Mutating a minibinder against a COQ10 START domain protein

The site posed the problem of covering a largely nonpolar surface, formed by helix, strand and loop residues, while accommodating the charged and polar side chains among them. The target was the coenzyme Q-binding protein COQ10 START domain-containing protein from a Gammaproteobacteria bacterium, and the binder had 80 residues. All structures and binding changes here were computed, and none was observed in an experiment.

Target sequence: MLIKKEAIVLKDRKTVFNIVNRVDLYKNFVPYCVESKIIFEEHNEMEAKLNFNLKGLTTSFTTRNTIKENEFIDMKLVDGPFKKLDGRWEFKEVDNKTIIFLTVNYEAENKIVEYTVTKSLEKITNYLVSAFVSESMK

Starting binder: DLTEEQKLEIAFMYLFLLVFYIYKYFKKKGEDKEFEKVLKKHAKKLQEAESAEELQKRIQKLLKAASGLGFNESKLKEVM

Modelled complex:
Amino acid sequence: MLIKKEAIVLKDRKTVFNIVNRVDLYKNFVPYCVESKIIFEEHNEMEAKLNFNLKGLTTSFTTRNTIKENEFIDMKLVDGPFKKLDGRWEFKEVDNKTIIFLTVNYEAENKIVEYTVTKSLEKITNYLVSAFVSESMK
Amino acid sequence: DLTEEQKLEIAFMYLFLLVFYIYKYFKKKGEDKEFEKVLKKHAKKLQEAESAEELQKRIQKLLKAASGLGFNESKLKEVM
């Protein structure tokens, strides 16, 4: 399943890119994120682990992130609860603003699970984009 | 205070984590196909919920059905 979102942030591209790329700081502003760590980082690649807790339900994701500075961040699931849960952030500067594009591609082990949580992932994606927009505007 | 839309969003986020949690539980036991049949019965009404109250009621029905298959929901009742 493919989810696409976009938003405008009244900040330069470098500022917005750095907010999204500082995965270690997500626990400070991403809803329900209780732990965020960079496992290792080399040049344009990073491995990160994120823990979420909502009303006692916890889950953990490990991603391998590939970047092109100020242009995109590609986050691929390495270990976590899904067959596929990938995100790609793209940043385009127009005048003194940044347009953010987020593409989420997910696949569950079967289609009924995928169907059951489709609206949930749409809502989660909206919430995440809003959190990053808000953090960038501070 | 949360808006009604925000309450609904949080309930859908909870549904996401819950479905994953229950699916993983039954998959470890080799009973994931039985849970898939339960999901088929509930999925449409879960996705069509238009209020947090409505979605929470449908989540409780899903939990009850999963318990009938042997899912232990005792810890989840404290959260919900």

Binder helix 1 lay across target residues including L54, L57, F82, V117 and I124, while helix 2 ran beside target I112, Y115 and T116. Each step made one mutation in the running best, initially the starting binder, and was compared with it.

Step 1. V79D left predicted binding essentially unchanged. In a binder loop, valine had rested against target K55 and G56, whereas aspartate only grazed G56. The salt bridge from binder K27 to target E109 also disappeared, suggesting that neither it nor the valine contacts were essential. The mutation was not kept.

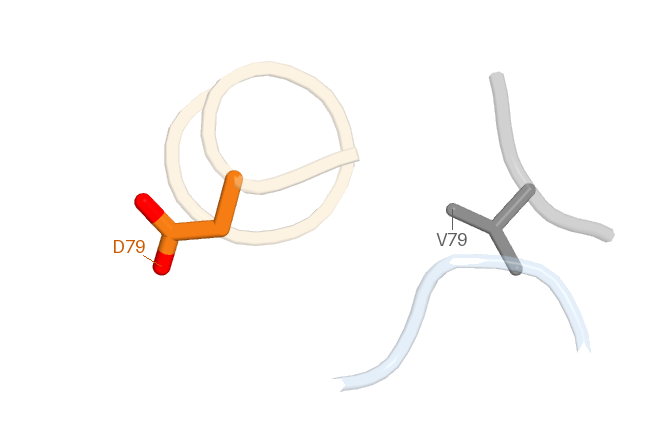
V79D, with the old binder laid onto the new pose, the old side chain gray and the new one orange; target residues, blue in these close-ups, are too distant to be drawn here. Each close-up shows one of several predicted models, with close polar atoms joined by dashes; only those that persist from model to model count as bonds in the text.

Step 2. With K45A, computed binding stayed about level. Neither lysine nor alanine at this helix 2 position made steady contact with the target, which probably explained the tolerance. Binder F12 lost contact with target K123, and binder K27 lost its salt bridge. The starting design remained the running best.

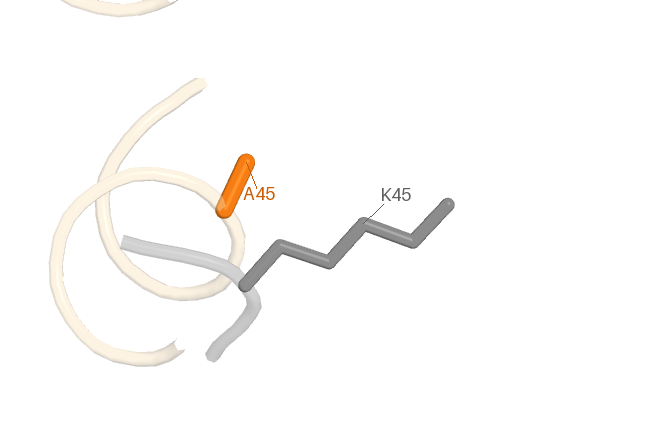
Close-up of K45A, with no target residue near enough to be drawn.

Step 3. L39K produced a large predicted loss. The helix 2 leucine had nestled against target V113 and T116, but lysine only brushed N110 and V113. Binder F12 and F16 also lost contact with target S120, as did F12 with K123. Placing a charge in this nonpolar contact probably loosened the fit of both binder helices. Leucine was retained.

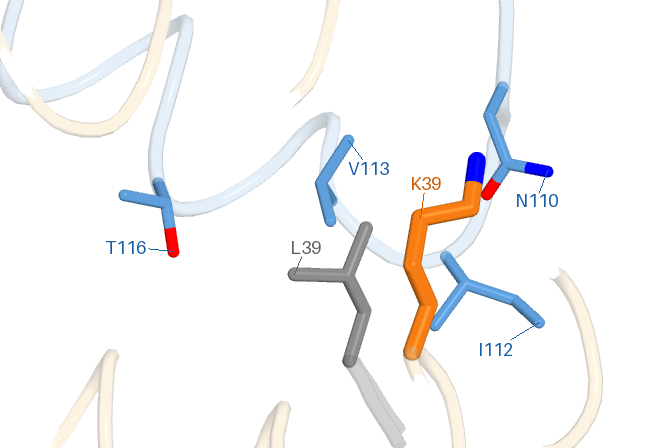
L39K beside target N110, I112, V113 and T116.

Step 4. E9Q improved predicted binding. Both glutamate and glutamine at this helix 1 position lay against target K123, and the glutamate had formed no salt bridge that removing its charge could break. Binder V19 gained contact with target V113, and binder Y23 took the place of E36 against target N110. The benefit may have come from this reseating of the helix. E9Q became the running best.

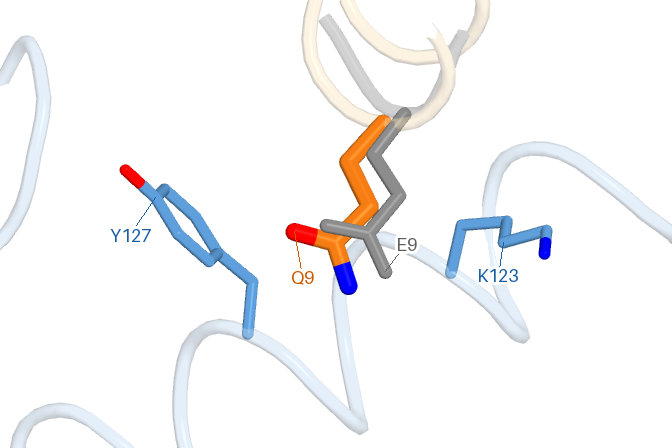
E9Q with target K123 and Y127.

Step 5. Computed binding went down with E36D. The helix 2 glutamate had lain against target I112, and the shorter aspartate hydrogen-bonded to N110 instead. Contacts from binder V19 to target V113 and from binder V79 to target K55 were lost. The hydrogen bond apparently did not repay the lost packing, and the mutation was dropped.

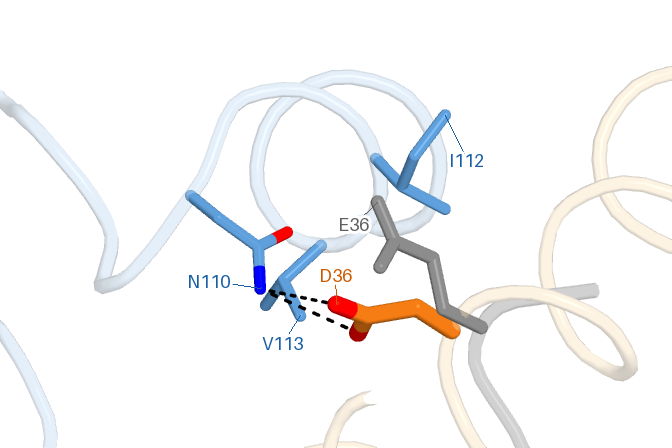
E36D near target N110, I112 and V113.

Step 6. I10T was expected to reduce affinity. In the running best, this helix 1 isoleucine only skimmed target Y32 and L54, while threonine settled against L54. Further along, binder F20 moved from target F82 and A108 toward T59, F61 and G80, and binder V19 left V113. The smaller, more polar residue may have let the helix shift into a poorer fit. Isoleucine stayed.

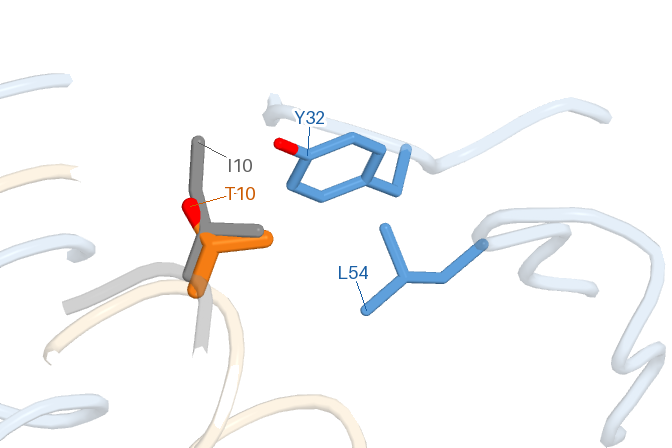
I10T alongside target Y32 and L54.

Step 7. L8V made no appreciable difference to predicted binding. Leucine and valine each made only glancing contact with target K123, so this helix 1 position seemed too peripheral for the size difference to matter. The mutation was not carried forward.

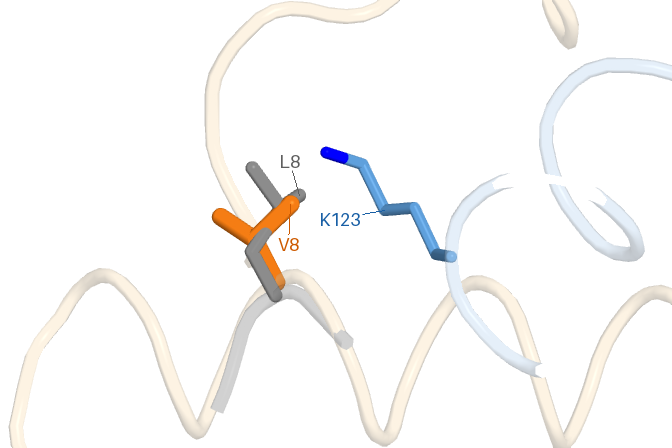
L8V next to target K123.

Step 8. Predicted binding was about the same after F12Q. The helix 1 phenylalanine had covered target K119, S120 and K123, with a backbone hydrogen bond to S120. Glutamine lost K119 but still met the other two and hydrogen-bonded to S120. Elsewhere, binder Q9 reached target Y127, I10 reached K55, and Y21 hydrogen-bonded to T59. Binder E5 lost its salt bridge to target K123, M13 left Y127, and F16 left S120. These exchanges seemed to cancel, and the running best stood.

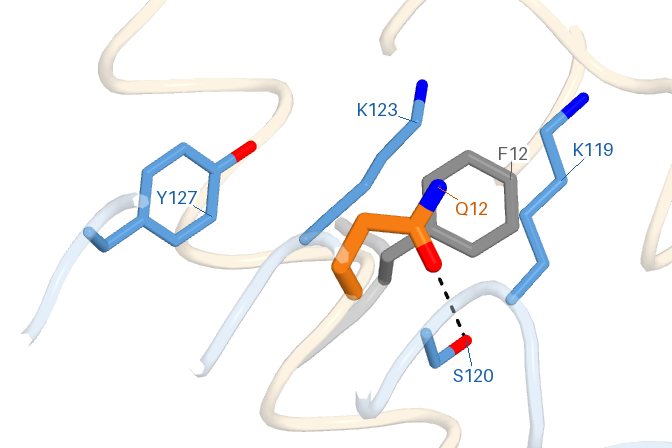
F12Q among target K119, S120, K123 and Y127.

Step 9. E5D gave a predicted loss. Glutamate in helix 1 had formed a salt bridge with target K123, whereas aspartate, with the same charge but less reach, held no steady contact. Since step 8 had lost that bridge without a net penalty, the accompanying separation of binder V19 from target V113 and binder L76 from target L57 may also have mattered. Glutamate was retained.

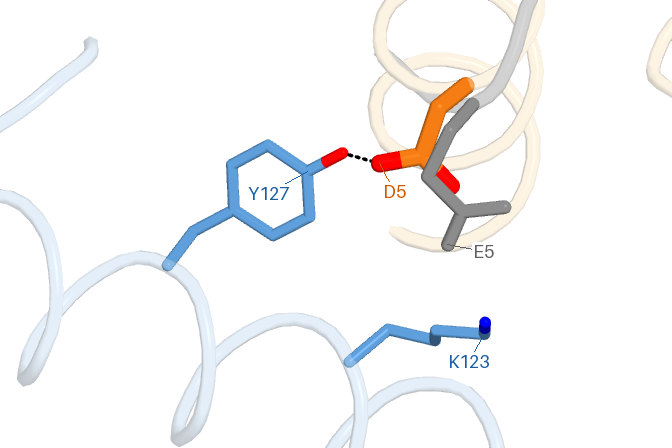
E5D with target K123 and Y127.

Step 10. Q47L did little to computed binding. The helix 2 glutamine had hydrogen-bonded to the backbone of target Y115 and K119 and touched T116. Leucine lay against Y115 and kept the bond from its own backbone to K119, while binder V79 lost target K55. Nonpolar contact may have compensated for the side-chain hydrogen bonds. The mutation was not adopted.

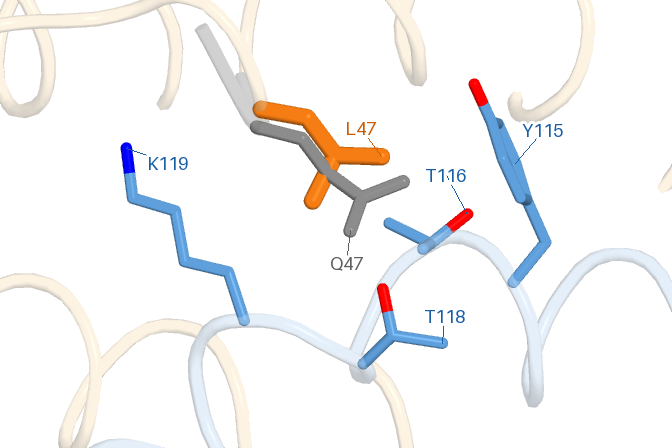
Q47L beside target Y115, T116, T118 and K119.

Step 11. K77R left expected affinity much as it was. Neither basic side chain at this binder loop position engaged the target steadily, and binder V79 again let go of target K55 at no evident cost. Lysine stayed.

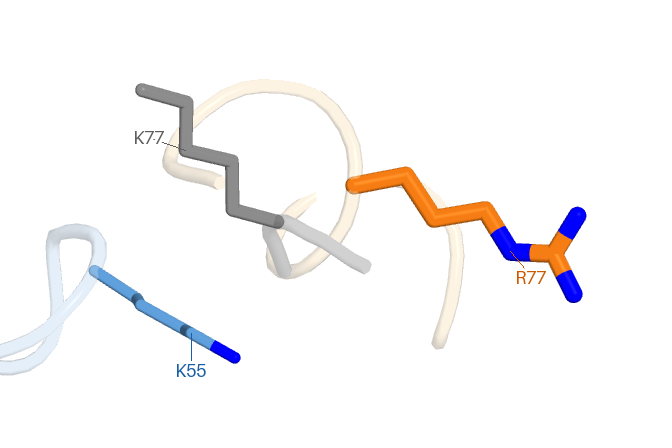
K77R near target K55.

Step 12. Predicted binding was reduced by K40Q. Both residues at this helix 2 position contacted target I112, so the local contact did not explain the result. Binder V19, F20 and Y23 lost target V113, A108 and N110, respectively, suggesting an indirect effect on the seating of helix 1. The mutation was discarded.

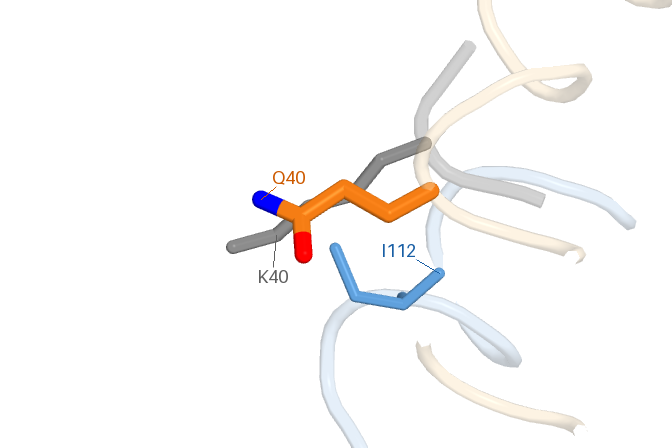
K40Q with target I112.

Step 13. E73I brought computed binding down. Neither side chain at this binder loop position had a steady target partner, leaving the cause unclear. Binder L17, Y23 and E36 gained target F61, P81 and N110, respectively, while V19 lost V113 and F20 lost A108. Glutamate was kept.

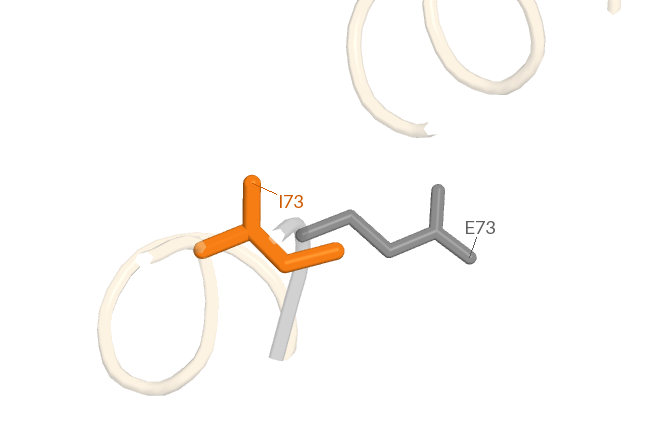
Close-up of E73I, with no target residue close enough to appear.

Step 14. L17F was expected to reduce affinity. In the middle of helix 1, leucine had fitted against target L54, L57 and T59, and phenylalanine exchanged T59 for F52. Binder E36 gained target N110, but K27 lost its salt bridge to E109 and L39 lost T116. The rigid ring may have been too bulky to sit here without displacing the binder. The running best kept leucine.

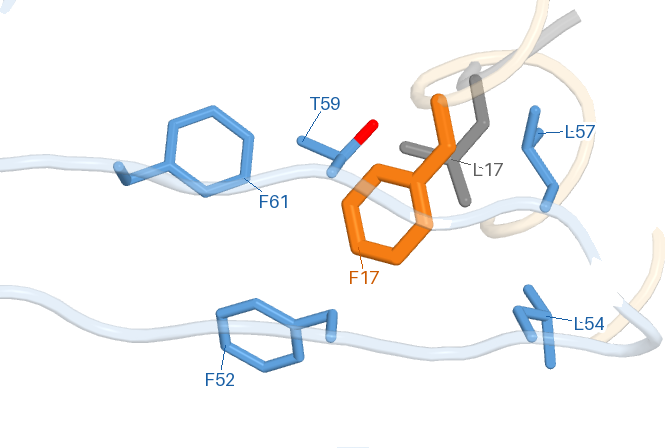
L17F among target F52, L54, L57, T59 and F61.

Step 15. F12W gave a predicted gain. Like phenylalanine, tryptophan spanned target K119, S120 and K123, though without the backbone hydrogen bond. Binder E5 traded its K123 salt bridge for a hydrogen bond to target Y127, Q9 reached Y127, M13 moved from Y127 to F52, and F16 left S120. Several of these shifts had also accompanied F12Q, so the advantage more plausibly came from the broad ring covering both lysine chains, or from the new E5 and M13 contacts. F12W joined E9Q in the running best.

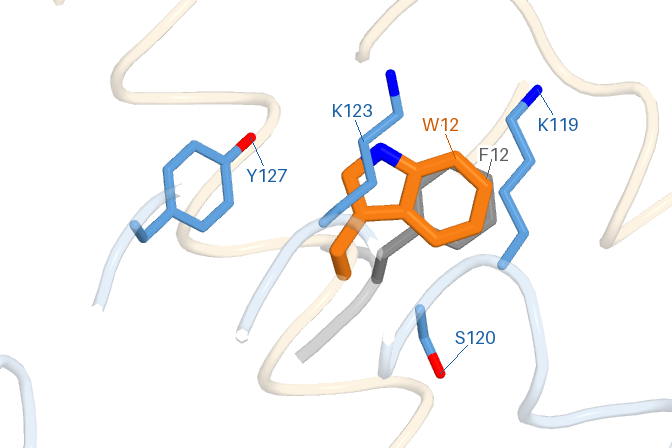
F12W with target K119, S120, K123 and Y127.

Step 16. K77E left predicted binding about unchanged. Binder K77 now touched target K55, and glutamate did likewise without forming a salt bridge. Binder F16 lost target V117, and binder E78 lost its backbone hydrogen bond to K55. Together with K77R, this suggested that charge mattered little at this loop position. The mutation was not kept.

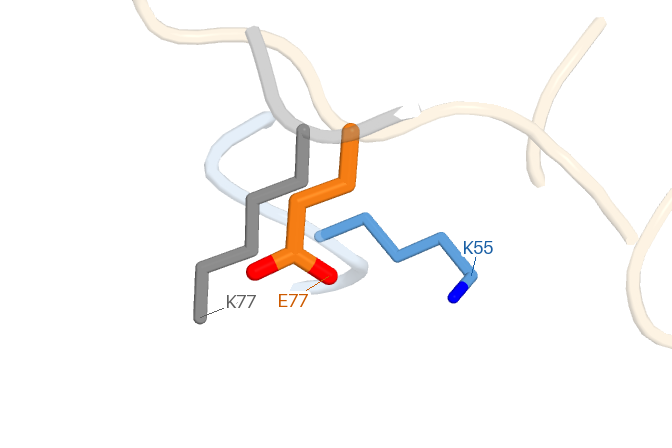
K77E next to target K55.

The best design overall carried E9Q and F12W. It showed a large predicted gain over the start, and its interface was modelled with confidence.

Final binder: DLTEEQKLQIAWMYLFLLVFYIYKYFKKKGEDKEFEKVLKKHAKKLQEAESAEELQKRIQKLLKAASGLGFNESKLKEVM

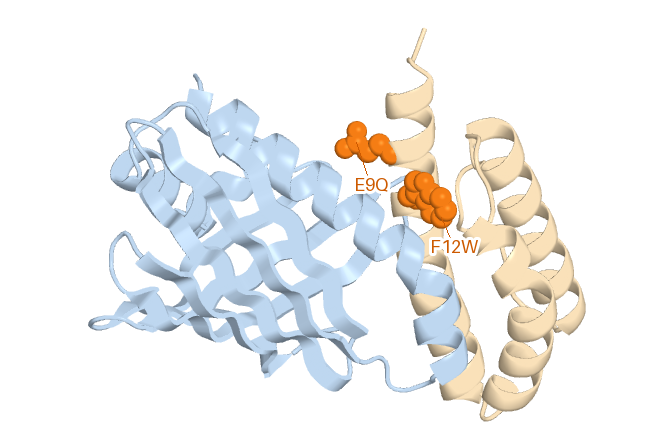
The final complex, with the target pale blue, the binder pale orange and the side chains that differ from the start as orange spheres.

The predictions favored a nonpolar face on binder helix 1, with M13, F16, L17, V19 and F20 covering target residues such as L54, F82, V113, V117 and I124. Of these binder positions only 17 was varied, and leucine suited it better than phenylalanine. Contact between binder V19 and target V113 was missing from many variants with reduced predicted binding, although its own contribution was never isolated. Toward the start of the helix, the predictions preferred tryptophan at 12 across target K119 and K123, neutral glutamine at 9, isoleucine over threonine at 10, and the reach of glutamate at 5.

On helix 2, they favored leucine at 39 against target V113 and T116, flanked by the long side chains of E36 and K40 against target I112. Binder positions 8, 45, 47, 77 and 79 tolerated the replacements tried. The change most strongly disfavored was lysine at 39. Shortening the acids at 5 and 36, enlarging residue 17, and making E73 nonpolar despite its lack of target contact also lowered predicted binding.